Side-chain edits in a minibinder against an MmcQ-like protein

The target is an MmcQ-like protein from Aeromicrobium.

Target sequence: MTDVHAVCLALPGASLTFPFGEETAVFKVGGKVFAITAAESPTHVTLKAEPEEVTGLVDTYESVARGYHMNKKHWITVQVDGALPAGLVEELVEDSYDLVVDNLPARDRP

Starting binder sequence: MSPKEILKIAIKLSDLFVKEEFEDELSIAITYVAAKYDPELGKKQEKMDEWGDIKKQIKYIPNLSPEGREELLKILIELAEKESKEFLKKQ

Predicted starting complex, target first:
């Protein structure tokens, strides 16, 4: 089972925040959010994705949905219950992080 | 601060978040406040494909309760202060 918190925190410059109370973990890089999940025992993680990839991921994987409470063109919610191919959750987290970093000013990149 | 002033400032700060490319952080804040203070809308948001449009979310702000608008403004101020001194100076 993927440890979502550990995967997020391993990324350069990643920080864990709780802007909405202690139940919701919000991971940021350069002041921008790249992952949202439960603070305890996460069952899913909400991640940024390129719009052209969102539809394909949602159509391909039952464990992937359009982002809960987020811009549904740019965000997905991924179940972390082991139904996805090995490594895919980690890859999607890294892709979200990279997407966010690529849009940061150069001085704010890790 | 009056209810009208709170609303005006919340909208103005929201527009600044969009201008400074903090749309995702703004979207999370608006959605959180909406779900907390207007639970029926929170449930509808989960089903609405178009809720994720930031322009529609900003236009929703006047429909928040006075308490919701106050909390939104507080959250946005705190986010702006934590994220960057330069963000605040660009105002």
């Amino acid at each position: 089972m993927t440890d979502v918190h550990a995967v997020c925190l391993a990324l350069p410059g990643a920080s864990l925040t709780f802007p909405f109370g202690e139940e919701t973990a919000v991971f940021k890089v350069g002041g921008k959010v790249f992952a949202i999940t439960a603070a305890e025992s996460p069952t899913h993680v909400t991640l940024k994705a390129e719009p052209e990839e969102v539809t394909g991921l949602v159509d391909t994987y039952e464990s992937v949905a359009r982002g809960y409470h987020m811009n549904k063109k740019h965000w997905i919610t991924v179940q972390v219950d082991g139904a996805l191919p090995a490594g895919l959750v980690e890859e999607l987290v890294e892709d979200s992080y990279d997407l966010v970093v690529d849009n940061l000013p150069a001085r704010d990149r890790p | 601060m009056s209810p009208k002033e709170i609303l005006k400032i919340a909208i103005k700060l929201s527009d600044l978040f969009v201008k400074e490319e903090f749309e995702d952080e703004l979207s999370i804040a608006i959605t959180y406040v909406a779900a907390k203070y207007d639970p029926e809308l929170g449930k509808k948001q989960e089903k609405m494909d178009e809720w994720g449009d930031i322009k529609k979310q900003i236009k929703y702000i006047p429909n928040l309760s006075p308490e919701g608008r106050e909390e939104l403004l507080k959250i946005l101020i705190e986010l702006a202060e934590k994220e960057s001194k330069e963000f605040l100076k660009k105002q």

All structures and binding effects here are computed rather than measured, so they may be mistaken.

In the first trial, a binder with valine in place of Met48 and arginine in place of Glu83 is predicted to have reduced affinity compared with the starting design. Glu83 forms a salt bridge with target Lys28 and rests against target Gly31, while Met48 only grazes target Lys72. The variant cannot be placed reliably on the target. Repulsion between arginine and lysine is a plausible cause, though the edits are not separated. Neither is kept.

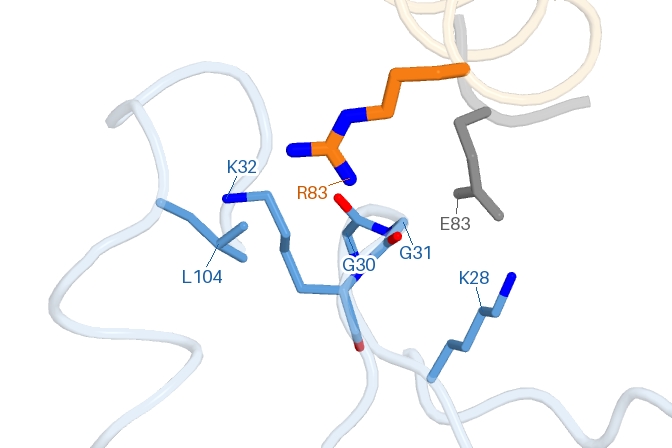
Arginine (orange) in place of Glu83 (gray), overlaid on the earlier pose, with target residues including Lys28, Gly31 and Lys32 in blue. These views use one predicted model apiece and draw its polar contacts as dashes; the text follows the consensus of the predictions, so the two can differ.

Computationally, the binder carrying glycine in place of Glu21, asparagine in place of Asp49 and threonine in place of Trp51 binds far more favorably than the starting design. Where Asp49 hardly reaches target Lys72, Asn49 lies against target Met70 and Lys72 and shares a backbone hydrogen bond with the lysine. Gly21 retains a backbone hydrogen bond to target Lys32, and Thr51 makes only faint contact. The contacts suggest position 49 matters, without isolating it. This becomes the best design so far.

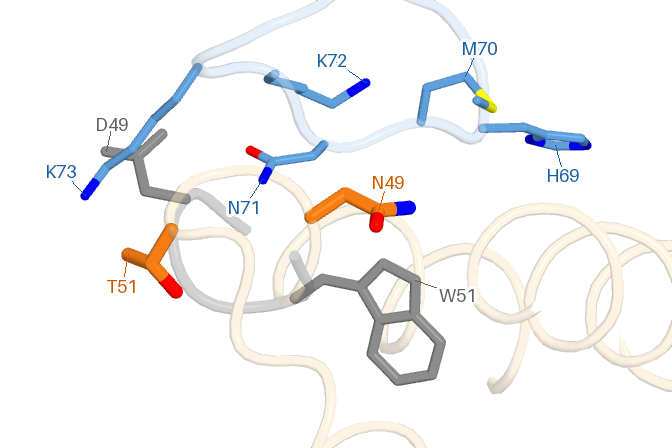
Asparagine in place of Asp49 and threonine in place of Trp51, beside target His69 through Lys73, with the old binder overlaid on the new pose.

With isoleucine in place of Gln45 and lysine in place of Glu78, affinity is estimated to be higher than that of the best design so far. Glu78 has no lasting contact, but Lys78 meets target Pro19, whose ring may suit the hydrocarbon stretch of lysine. Binder Leu79 also gains contact with that proline and a backbone hydrogen bond to target Lys28. Position 45 stays off the interface. Both edits carry forward.

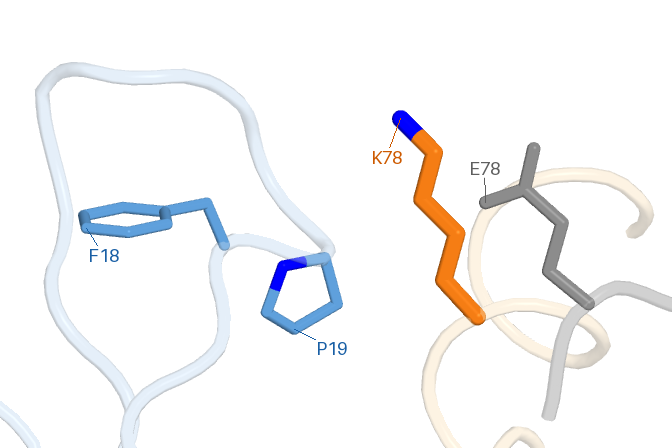
Lysine in place of Glu78, near target Phe18 and Pro19.

A variant with tyrosine in place of Thr31 and serine in place of Tyr32 is set against the best design so far, and its predicted binding is far inferior. Tyr31 adds a hydrogen bond to target His69, but the short Ser32 loses tyrosine's hydrogen bond to the backbone of target Phe20. Binder Glu46 and Asn49 also lose some packing, perhaps because the larger residue at 31 crowds them. Both edits are dropped.

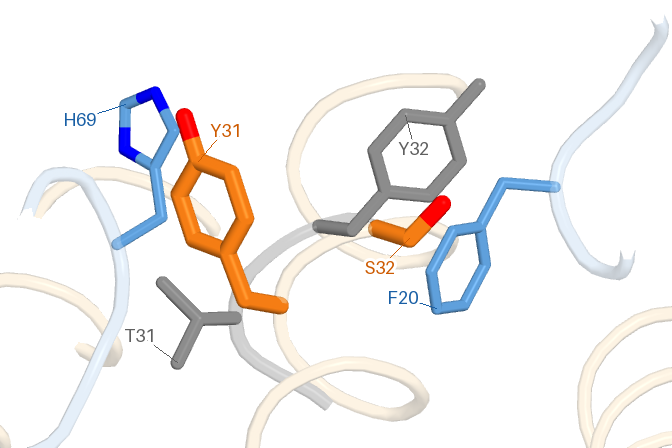
Tyrosine in place of Thr31 and serine in place of Tyr32, with target Phe20 and His69.

If we introduce aspartate in place of Glu46 and methionine in place of Ile75, we expect binding to hold about steady. The shorter Asp46 keeps the salt bridge to target Lys72 but gives up the hydrogen bonds to target His69. Met75 stays on target Phe20 while leaving target Pro19, and binder Leu79 gains contact with that phenylalanine, possibly compensating. The best design so far is unchanged.

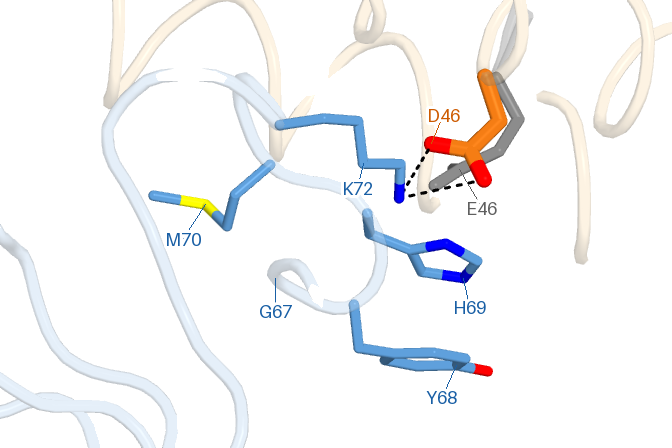
Aspartate in place of Glu46, near target His69, Met70 and Lys72.

Proline in place of Asn49 with aspartate in place of Gly52 is predicted to reduce affinity sharply compared with the best design so far. Pro49 loses the packing against target Met70 and Lys72, along with the backbone hydrogen bond. Proline lacks an amide hydrogen and may distort this helix. Position 52 only brushes target Asn71 either way. The pair is discarded.

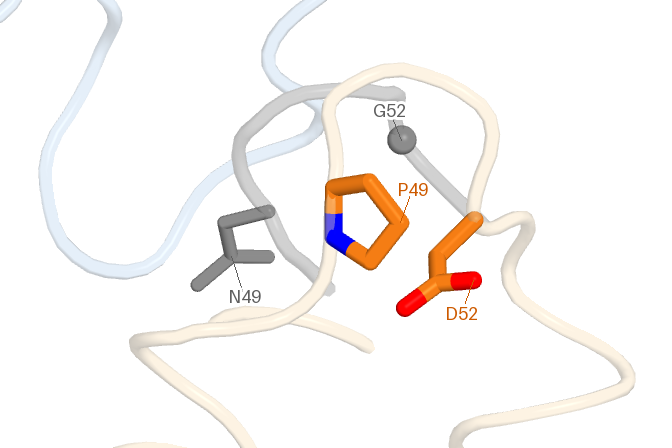
Proline in place of Asn49 and aspartate in place of Gly52, with the old binder overlaid on the new pose.

Computationally, the binder carrying threonine in place of Ala29, methionine in place of Asn49 and histidine in place of Lys78 binds less favorably than the best design so far. Thr29 settles against target Phe20, and Met49 keeps the backbone bond to target Lys72 while shifting its packing toward target His69. However, binder positions 78 and 79 both lose target Pro19, which may outweigh the gains. None of these edits is kept.

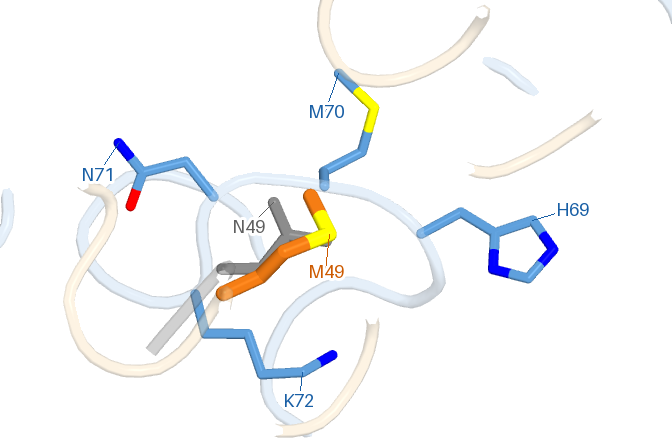
Methionine in place of Asn49, beside target His69 through Lys72.

With aspartate in place of Glu25 and tyrosine in place of Thr51, affinity is estimated to be far lower than that of the best design so far. Glu25 lies along target Lys32 and hydrogen bonds to the backbone of target Val33, in a strand. Asp25 has the same charge yet loses both interactions, suggesting that reach matters. Position 51 remains marginal. Both edits are set aside.

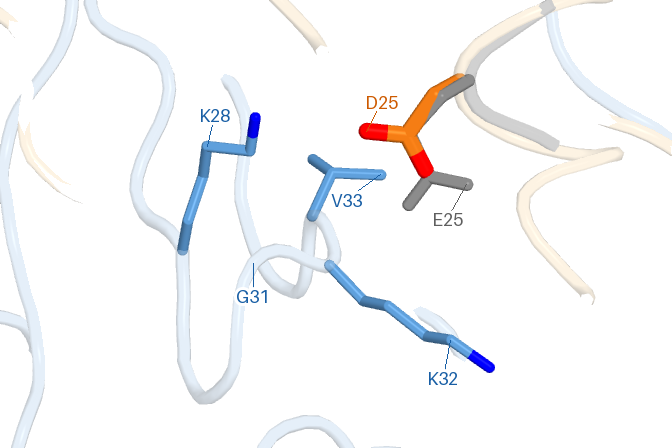
Aspartate in place of Glu25, near target Lys32 and Val33.

A variant with tyrosine in place of Ile28 and serine in place of Lys78 is set against the best design so far, and its modelled binding is about the same. Tyr28 retains isoleucine's contacts with target Phe20, His69 and Met70, reaches target Ile36, and adds a backbone hydrogen bond with the histidine. Ser78 still touches target Pro19, but is smaller. A gain and a loss may be cancelling, and the variant is not adopted.

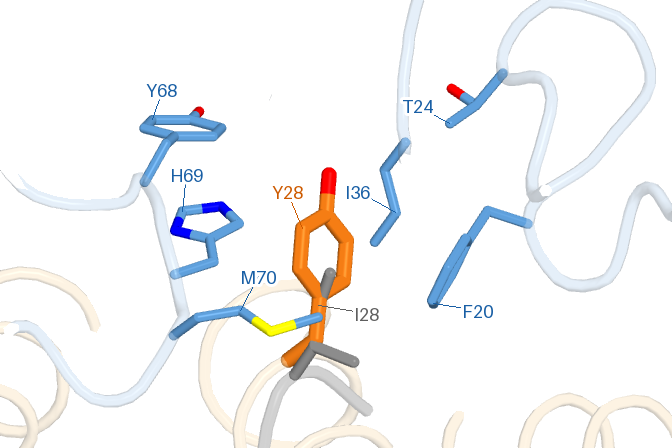
Tyrosine in place of Ile28, among target Phe20, Ile36, His69 and Met70.

If we introduce aspartate in place of Glu46 and isoleucine in place of Asn49, we expect much looser binding. Asp46 keeps its salt bridge to target Lys72, but Ile49 loses both packing and backbone bonding with that lysine. Since Asp46 is tolerated in an earlier pairing, suspicion falls on the branched isoleucine or on the combination. The best design so far stands.

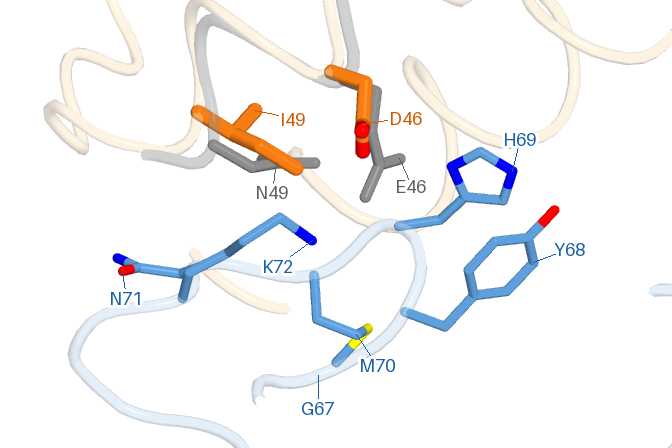
Aspartate in place of Glu46 and isoleucine in place of Asn49, along target Gly67 through Lys72.

Arginine in place of Ser27, tyrosine in place of Ile28 and serine in place of Lys78 are together predicted to roughly preserve the affinity of the best design so far. Arg27 extends to target Met70 and Asn71, and Tyr28 again reaches target Ile36, while Ser78 only skims target Pro19. The outcome matches the trial with just the latter two edits, so arginine appears to add little. Nothing carries forward.

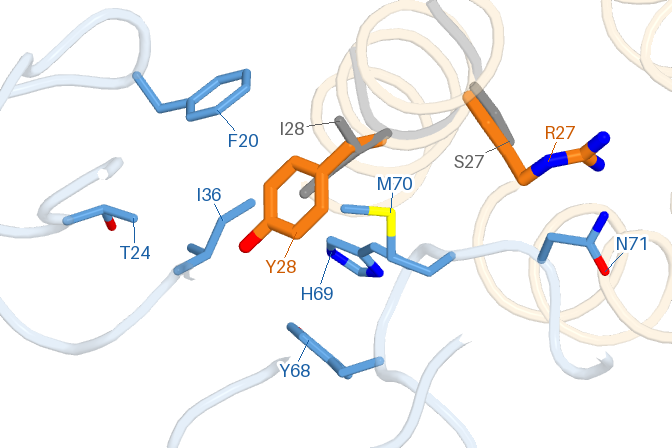
Arginine in place of Ser27 and tyrosine in place of Ile28, near target Phe20, Ile36, Met70 and Asn71.

Computationally, the binder carrying tyrosine in place of Ile28 and proline in place of Glu81 binds more favorably than the best design so far. Tyr28 adds contact with target Ile36 and the backbone bond with target His69, this time with binder Lys78 intact. Its ring plausibly fills this largely nonpolar patch better than isoleucine. Position 81 scarcely meets target Lys28 before or after, although proline could act through backbone shape. Both edits carry forward.

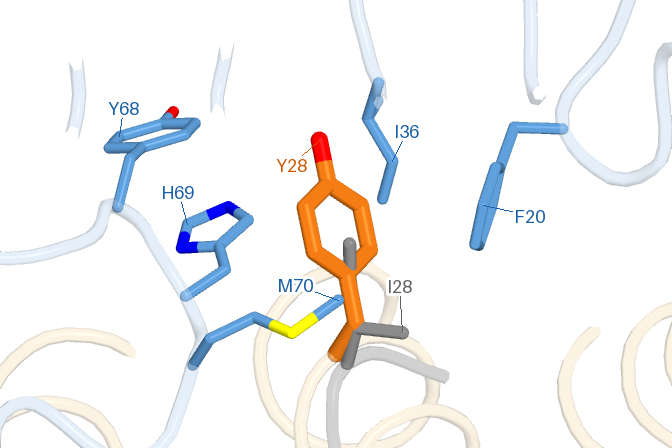
Tyrosine in place of Ile28, with target Phe20, Ile36, Tyr68, His69 and Met70.

With arginine in place of Glu25 and aspartate in place of Glu50, affinity is estimated to be far lower than that of the best design so far. Arg25 trades the hydrogen bond to the backbone of target Val33 for one to that of target Gly31, and brings positive charge close to target Lys28 and Lys32, which probably repel it. Asp50 also withdraws from target Lys72. Neither edit is kept.

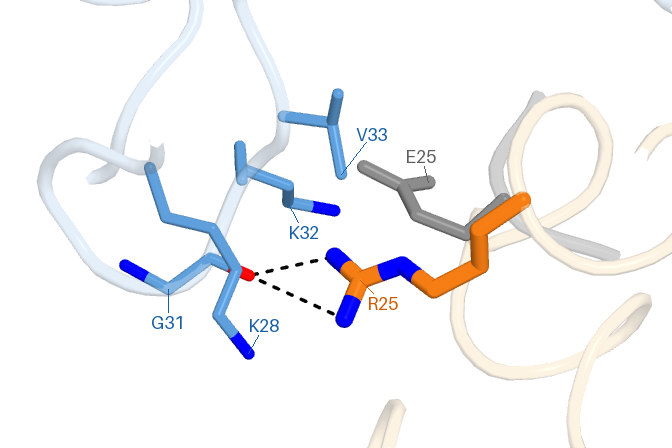
Arginine in place of Glu25, near target Lys28, Gly31, Lys32 and Val33.

A variant with tryptophan in place of Phe22 and glutamine in place of Pro81 is set against the best design so far, and its predicted binding is inferior. Either aromatic ring rests on target Lys32, and Gln81 loses only a glancing contact with target Lys28. The contacts do not explain this result, and the edits are dropped.

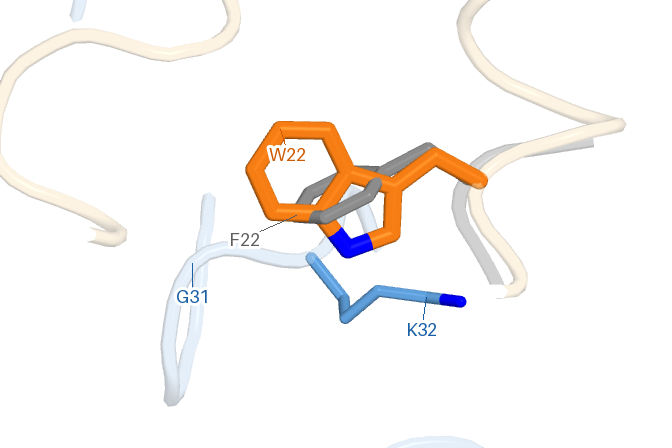
Tryptophan in place of Phe22, beside target Gly31 and Lys32.

If we introduce glycine in place of Glu20 and serine in place of Lys78, we expect looser binding. Gly20 loses a faint contact with target Lys32 and may destabilize its helix. Ser78 still meets target Pro19, but binder Leu79 loses its backbone hydrogen bond to target Lys28. A cost from serine would fit its earlier neutral pairings with Tyr28, though it is never tested alone. The best design so far stands.

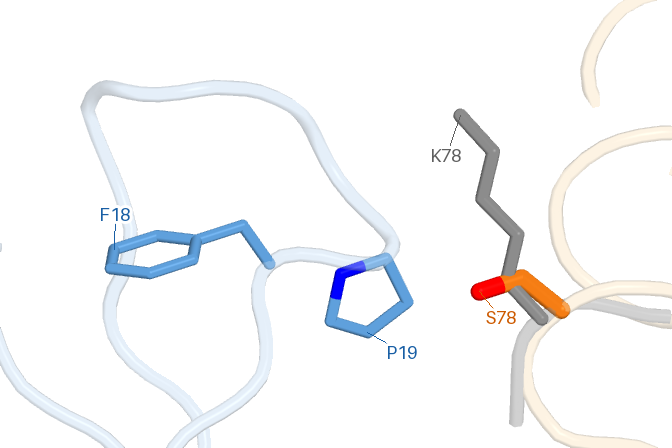
Serine in place of Lys78, near target Phe18 and Pro19.

Histidine in place of both Tyr28 and Thr31 is predicted to reduce affinity greatly compared with the best design so far. His28 keeps the same neighbors but is more polar and lacks the backbone bond with target His69. His31 gains a hydrogen bond to that target histidine while binder Glu46 loses one. As with Tyr31, a ring here may disturb nearby contacts. The pair is discarded.

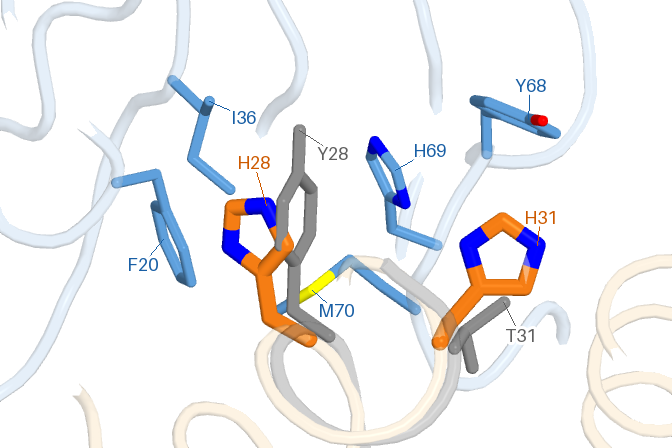
Histidine in place of both Tyr28 and Thr31, among target Phe20, Ile36, Tyr68, His69 and Met70.

Computationally, the binder carrying aspartate in place of Phe22, proline in place of Glu46 and alanine in place of Pro81 binds far less favorably than the best design so far. Asp22 gains a salt bridge to target Lys32, but Pro46 abandons target His69 and Lys72, and Ala81 makes no lasting contact. Binder Asp24 also loses its salt bridge, and binder Glu25 and Tyr28 lose hydrogen bonds, suggesting a broad shift of the interface. These edits are not kept.

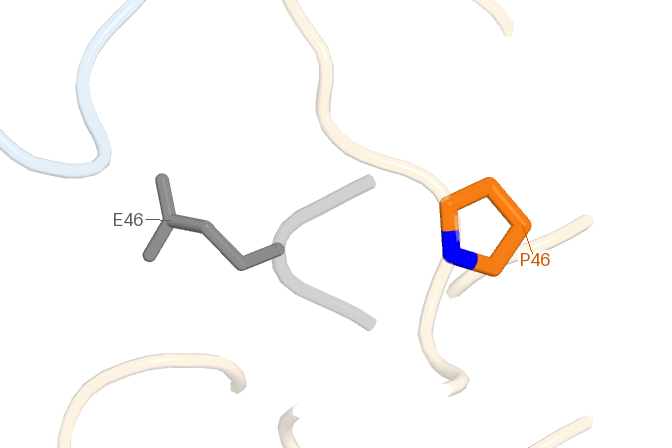
Proline in place of Glu46, with the old binder overlaid on the new pose.

The best design overall comes from the twelfth trial and carries Gly21, Tyr28, Ile45, Asn49, Thr51, Lys78 and Pro81. It is predicted to bind far better than the starting design, with a confidently modelled interface.

Final binder sequence: MSPKEILKIAIKLSDLFVKEGFEDELSYAITYVAAKYDPELGKKIEKMNETGDIKKQIKYIPNLSPEGREELLKILIKLAPKESKEFLKKQ

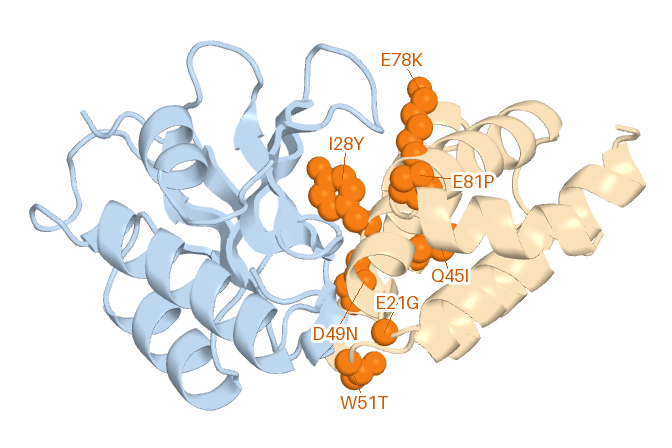
The final complex, with the target pale blue, the binder pale orange and side chains that differ from the start as orange spheres.

The predictions favor a binder that meets the target's lysines with acidic side chains: Asp24 at target Lys48 and Trp75, a full-length Glu25 at target Lys32 and Val33, and an acid at 46 for target Lys72. They favor aromatic binder residues nearby, with Phe22 on target Lys32, Tyr32 on target Phe20, and Tyr28 among target Phe20, Ile36, His69 and Met70. Against the target's loops, they favor neutral Asn49 at target Met70 and Lys72, compact Thr31 at target His69, a nonpolar residue at 75 for target Phe20, and Lys78 with Leu79 at target Pro19.

Because the edits come in groups, what to avoid is also an inference. The predictions disfavor arginine at binder positions 25 and 83, near target Lys28, proline at helical positions 46 and 49, rings at 31, and shortened side chains at 25, 32 and 78.